Q: The target is a UBC core domain-containing protein: MTPEVEIAIAELKQVFAEHKIDVDPEDQGGAYVVVHDLGIGERYTPSQTWVGFTINFQYPRSDVYPHFIDPDIHRFDGAGFGQGISGPINWHNRNAIQISRRSNHWNPTHDTAAIKLLKVLEWIRKQ

The starting nanobody, numbered sequentially along its chain, is: DVQLQASGGGSVQAGGSLRLSCVASQNLDNFLVLGWYRQVPGSQRERVALIVKIYTFYAGSVEGRFTISRDNAKNSIYLQMNNLKPEDSAVYYCRAGRTSTYWGQGTQVTVSS

This is the structural model for those sequences.
Amino acid sequence: MTPEVEIAIAELKQVFAEHKIDVDPEDQGGAYVVVHDLGIGERYTPSQTWVGFTINFQYPRSDVYPHFIDPDIHRFDGAGFGQGISGPINWHNRNAIQISRRSNHWNPTHDTAAIKLLKVLEWIRKQ
Amino acid sequence: DVQLQASGGGSVQAGGSLRLSCVASQNLDNFLVLGWYRQVPGSQRERVALIVKIYTFYAGSVEGRFTISRDNAKNSIYLQMNNLKPEDSAVYYCRAGRTSTYWGQGTQVTVSS
């Protein structure tokens, strides 16, 4: 992993200290990351999911997206998912639903993989 | 070594307000993550509110009712809790972290219906 990706992983472990985190190095210097047991709110069943994503070796110059969740997640009201959520798809040996939330204004000096994950969790909870 | 001193808990009726305070023994800029967590007996600690760099984040159950803030001059982190509900009853812990994680001793919040 690049030094910048290692810093991102250390920050994820601090921000999500109460969660199990799986990290698998990517060949070019990035990482595959899974954060377990994240709450996504009462609009979904189950209301918790793992969340997976790849941190690209060019990070922090590159945004962190897309994100992937458990394909068994459904809306509690039975409605379909909105725009930006698709699948099923295979990601890093997992069957998943893809969440495509590219940042409008990615700022390499302020935005991190951990902050992005917090923003994606807020977004999905409100859908 | 980092010391965190939490205070401001107490008993309040539903709909009421409390403000929690946490004083750190160091400048708050030394930390990556500042936050408030809560725990009900028999459950794991739950993330309530965080400050990470310039961003704030809230659990869905408290968003719009709770506000996290900081005062660097006082080395203090606050949690303003408005419109309290019985479900908010817990021990509240402040947290500060960078490479290591530090916890306050906890302050009990009890909300009666």

A: All structures and binding outcomes here are computed predictions, not measurements.

Q: Should the first step, Arg95→Asn/Ser100→Leu, count as a gain in binding?

A: No, it is predicted to lose binding. In CDR3, Arg95 hydrogen-bonds to the side chain and backbone of target Gln14, whereas the shorter asparagine holds no steady contact. Binder position 100 only grazes Gln14 either way, so losing arginine is the likelier cause.

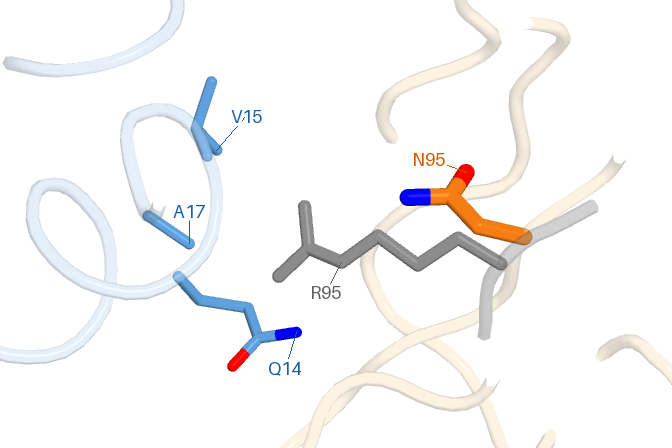
Arg95→Asn near target Gln14, Val15 and Ala17, with the old side chain gray, the new orange and target residues blue. Here and below, any dashes link polar atoms that lie close in one sampled model; the discussion ignores those that don't recur across predictions.

Q: Does Tyr55→Val/Thr99→Ser undermine what the starting design does well?

A: Yes, predicted binding weakens. In CDR2, Tyr55 lies against target His110, Ile115 and Lys119 and hydrogen-bonds to Asp111; the small valine hardly reaches Ile115. Ser99 preserves a backbone bond to target Gln14, so the missing ring probably matters more.

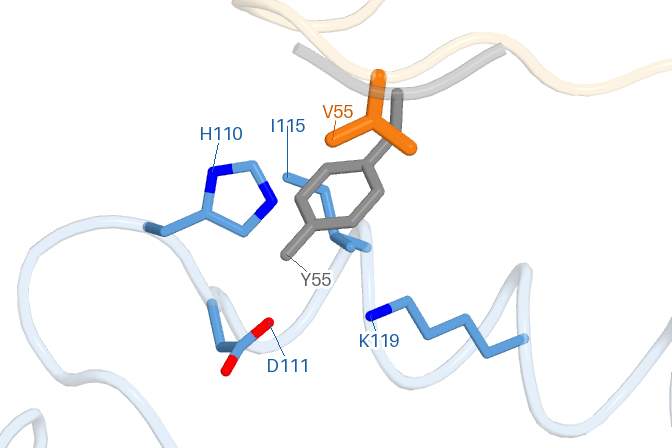
Tyr55→Val beside target His110, Asp111, Ile115 and Lys119.

Q: Would dropping Ile54→Gln mean missing a better binder?

A: No, it is expected to bind about the same. Both side chains rest against target His110, suggesting that this CDR2 contact tolerates a polar residue.

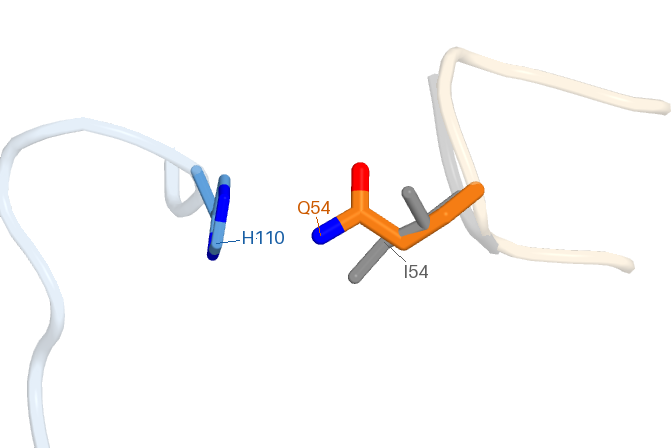
Ile54→Gln beside target His110.

Q: Judge Val33→Leu: does binding drop?

A: No, modelled binding holds steady. The larger CDR1 side chain meets the same target residues, Gln14 and Val15, while binder Val52 loses contact with Val15.

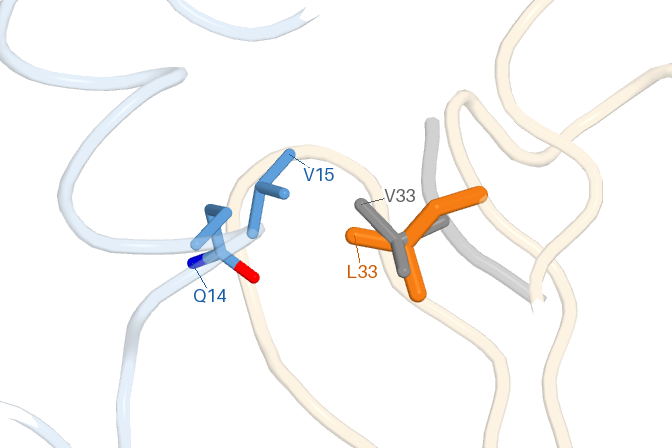
Val33→Leu with target Gln14 and Val15.

Q: Does the nanobody bind better with Arg98→Asn?

A: No, the prediction is about the same. Arg98 only brushes target Gln14, and Asn98 bonds to it through its backbone. Binder Arg95 and Thr101 each lose a bond to that glutamine, perhaps cancelling the gain.

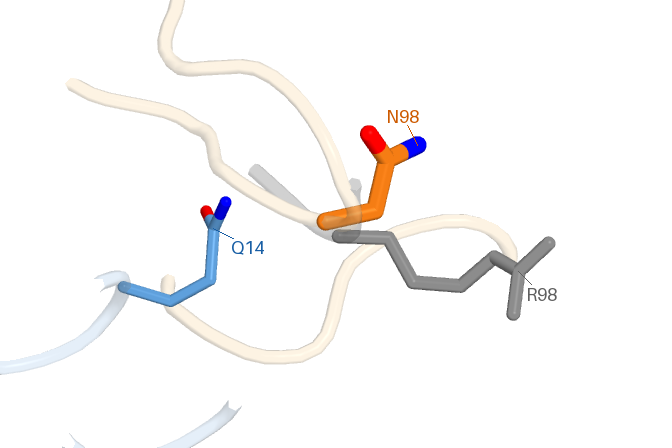
Arg98→Asn near target Gln14.

Q: Should Tyr55→Gln be considered a gain-of-binding mutation?

A: No, its predicted effect is neutral. Glutamine gives up the ring's packing and the bond to target Asp111, but hydrogen-bonds to target Lys119. A long polar side chain can apparently compensate.

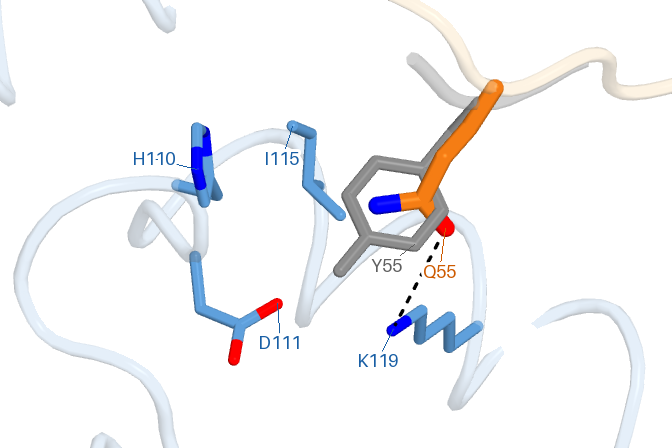
Tyr55→Gln with target His110, Asp111, Ile115 and Lys119.

Q: Does Phe57→His undermine the running best, still the starting design?

A: No, it improves predicted binding and becomes the running best. In CDR2, phenylalanine contacts target Ile115, Leu118 and Lys119. Histidine keeps Leu118 and both touches and hydrogen-bonds to target Glu122, so a polar ring seems to suit this boundary between hydrophobic and acidic surface. Binder Tyr55 also trades target His110 and Asp111 for Leu118 and a bond to Glu122.

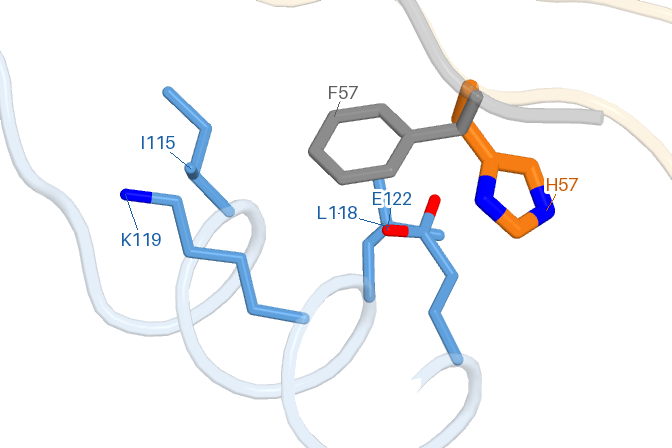
Phe57→His among target Ile115, Leu118, Lys119 and Glu122.

Q: With His57 in place, would skipping Arg98→Asn mean missing a better binder?

A: No, computed binding is about the same. Either residue now bonds to target Gln14 through its own backbone, which needs no particular side chain.

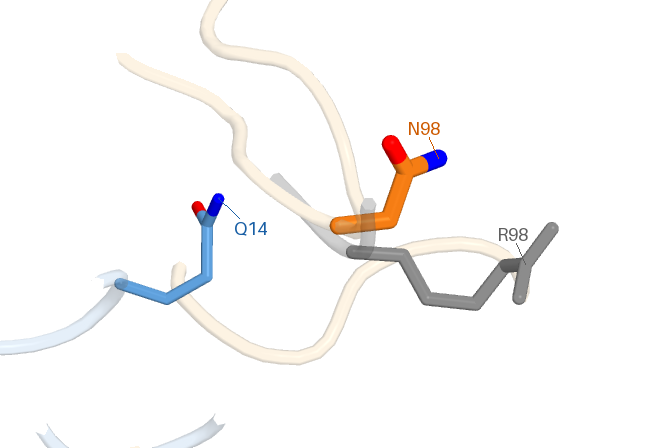
Arg98→Asn beside target Gln14.

Q: Judge Tyr55→Asn/Arg95→Tyr: does binding drop?

A: Yes, predicted binding drops sharply. Asn55 touches target His110 and Ile115 but loses Leu118, Lys119 and the bond to Glu122. Tyr95 keeps only the bond to target Gln14's backbone, and binder Glu63 loses its salt bridge to target Arg125. Either mutation could be responsible.

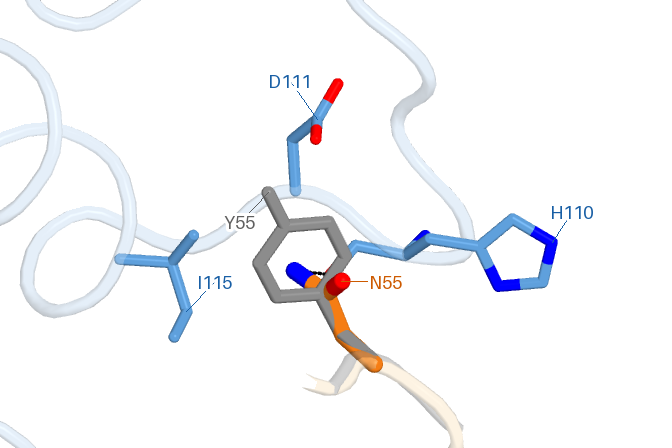
Tyr55→Asn near target His110, Asp111 and Ile115, with the old binder overlaid on the new pose.

Q: Is binding better with Thr99→Lys?

A: No, it is modelled as about the same. Threonine skims target Gln14; lysine adds a backbone bond to it, but its charge finds no partner.

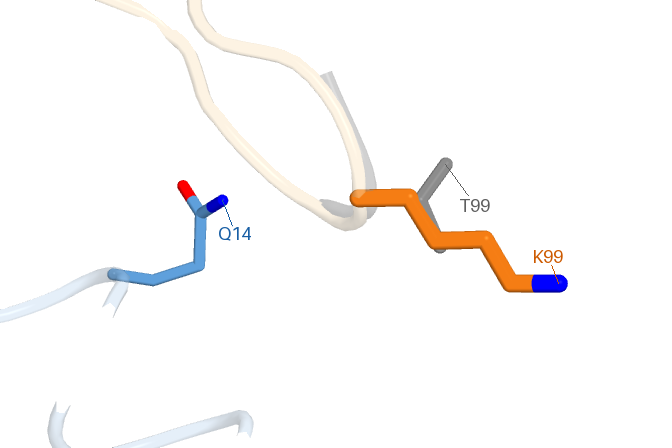
Thr99→Lys near target Gln14.

Q: Should Leu32→Lys/Val33→Trp count as a gain in binding?

A: No, a large loss is predicted. Lys32 replaces leucine's packing against target Glu11 and Gln14 with a salt bridge to Glu11. Trp33 keeps target Val15 but loses Gln14, and binder Arg47, Val52 and Ile54 each lose a contact. Tryptophan may be too bulky, though this step cannot separate the mutations.

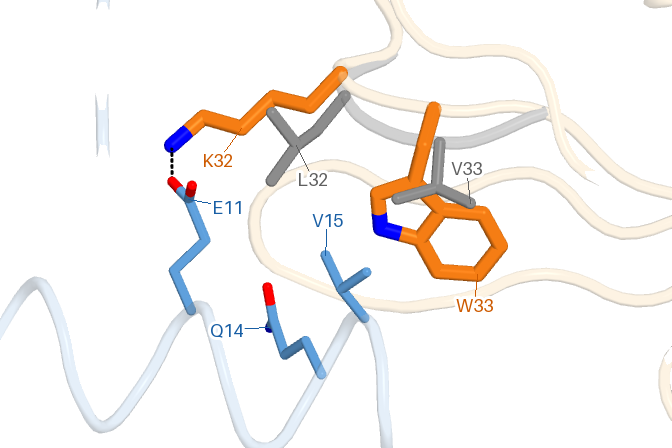
Leu32→Lys/Val33→Trp near target Glu11, Gln14 and Val15, with the old binder overlaid on the new pose.

Q: Does Lys53→Asn undermine the running best?

A: Yes, it is expected to weaken binding. This CDR2 residue moves from target Thr112 to Ile115, while binder Val52 loses Ile115 and binder Ile54 loses target His110. Lysine's length or charge may help seat the loop.

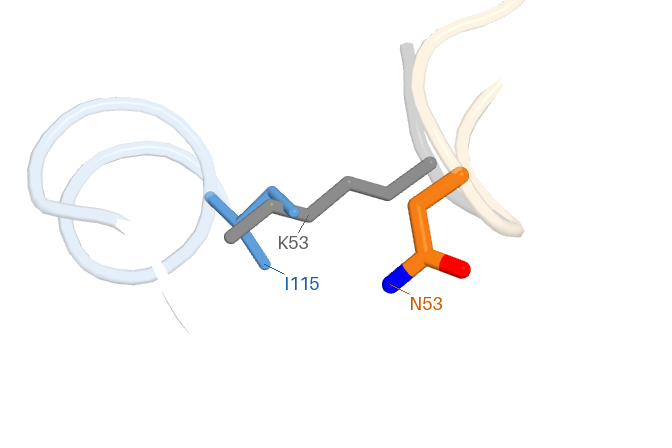
Lys53→Asn near target Ile115, with the old binder overlaid on the new pose.

Q: Would dropping Lys53→Arg/Arg98→Asn mean missing a better binder?

A: Yes, it is predicted to bind better, and both mutations join His57 in the running best. Arg53 keeps target Thr112, adds Ile115 and forms a salt bridge with Glu11. Binder Tyr55 gains packing against target Glu122, and binder Tyr58 a backbone bond to target Arg125. Asn98 keeps the same backbone bond and is neutral alone, so arginine's reach at 53 probably drives the gain.

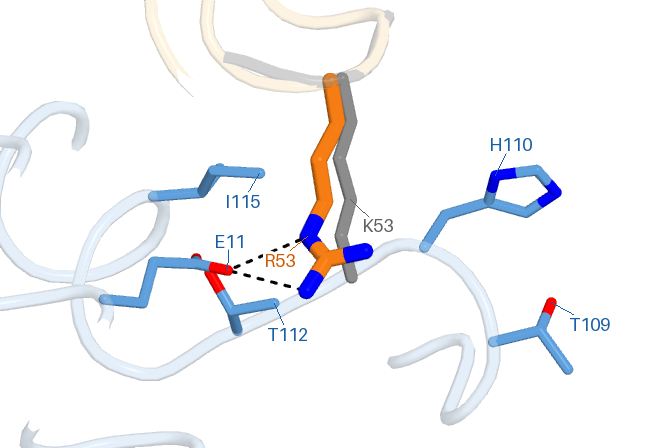
Lys53→Arg among target Glu11, Thr109, His110, Thr112 and Ile115.

Q: Judge Ser100→Tyr: does binding drop?

A: No, it holds steady in the prediction. Like serine, tyrosine scarcely meets target Gln14, so the ring appears to go unused.

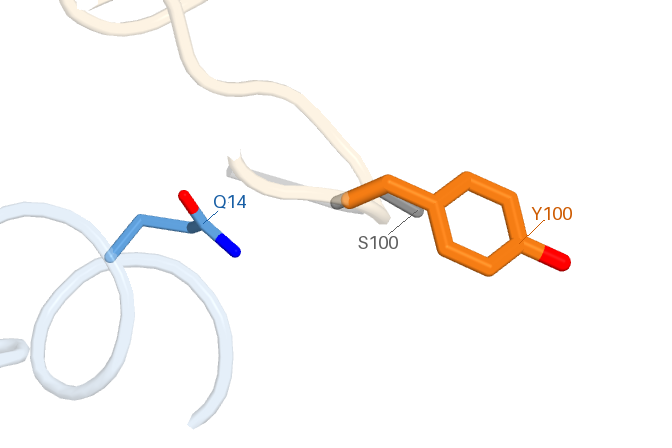
Ser100→Tyr near target Gln14.

Q: Does the nanobody bind better with Tyr58→Glu?

A: No, predicted binding is worse. This CDR2 position loses its backbone bond to target Arg125, and binder Arg53 and Tyr55 lose some packing. Glutamate has the same backbone, so the effect is presumably indirect.

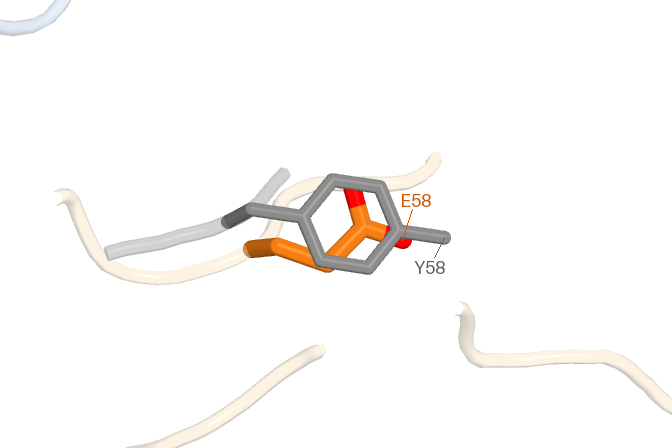
Tyr58→Glu, with no target residue close enough to draw.

Q: Should Leu50→Tyr/His57→Tyr be considered a gain-of-binding variant?

A: No, modelled binding falls steeply. In CDR2, Tyr50 settles against target Val15, which leucine only grazes, while Tyr57 keeps target Leu118 but loses Glu122. Binder Tyr55's packing against Glu122 and Tyr58's bond to target Arg125 also go. Either larger ring might displace the loop.

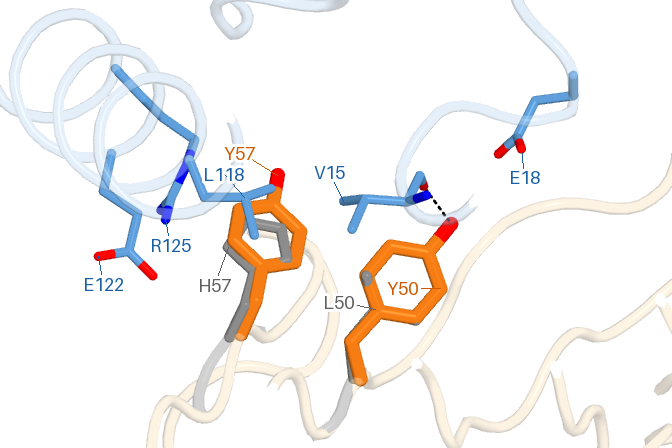
Leu50→Tyr/His57→Tyr with target Val15, Glu18, Leu118, Glu122 and Arg125.

Q: Does Thr99→Ser undermine the running best?

A: No, it is predicted to keep pace. Both residues only brush target Gln14, so threonine's methyl group seems dispensable.

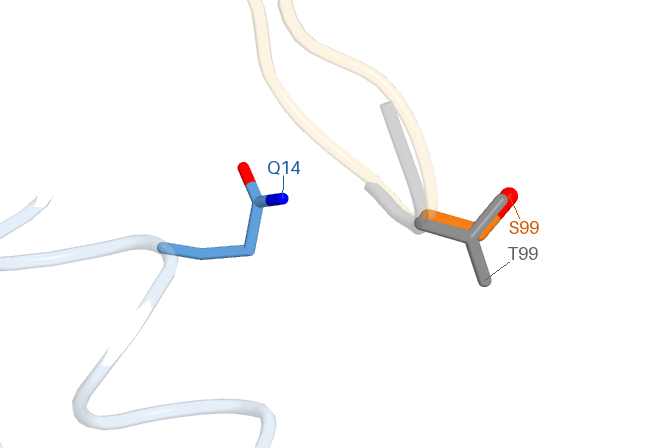
Thr99→Ser near target Gln14.

Q: Would dropping Leu50→Val/His57→Asn mean missing a better binder?

A: No, computed binding declines. Val50 stays marginal, grazing target Leu118 instead of Val15. Asn57 keeps target Leu118 but loses Glu122, and binder Tyr58 again loses its bond. Polarity alone may not suffice at 57, though the valine could contribute.

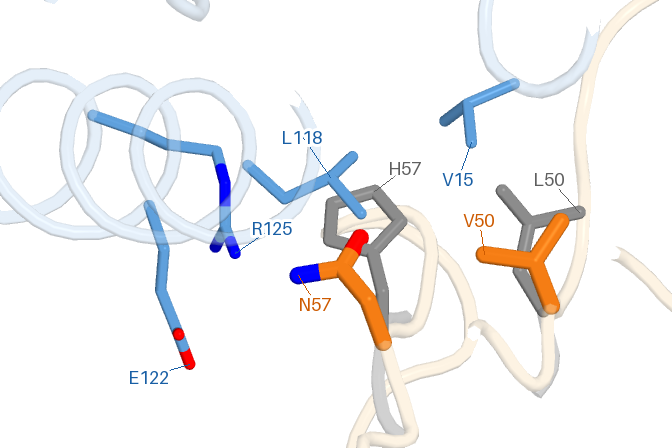
Leu50→Val/His57→Asn with target Val15, Leu118, Glu122 and Arg125.

Q: Which design is best overall?

A: The one carrying Lys53→Arg/Phe57→His/Arg98→Asn, predicted to bind better than the start through a confidently modelled interface: DVQLQASGGGSVQAGGSLRLSCVASQNLDNFLVLGWYRQVPGSQRERVALIVRIYTHYAGSVEGRFTISRDNAKNSIYLQMNNLKPEDSAVYYCRAGNTSTYWGQGTQVTVSS

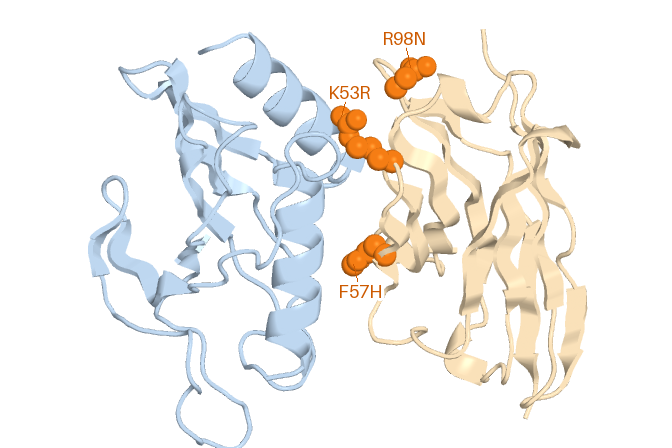
The final complex, target pale blue and binder pale orange, with the mutated side chains as orange spheres.

Q: What does this target want from a binder?

A: The predictions favor a CDR2 that covers the target's hydrophobic Ile115 and Leu118 while reaching the acidic residues nearby: arginine at 53 for target Glu11, and histidine at 57 for target Glu122. Binder Tyr55 supplies both packing and a hydrogen bond, although glutamine does as well in the starting design.

Around that core, they favor keeping the binder's Arg95 for target Gln14, modest hydrophobic side chains at 32 and 33, and tyrosine at 58. Framework Arg47 pairs with target Glu18, and framework Glu63 with target Arg125 and Lys126, though neither binder residue is varied. Binder positions 54 and 98 to 100 tolerate the single mutations tried.

The predictions disfavor asparagine at 53 and glutamate at 58. Less certainly, because the evidence comes from paired mutations, they also disfavor short side chains at 55, replacing Arg95 or His57, charge at 32, and large rings at 33 or 50.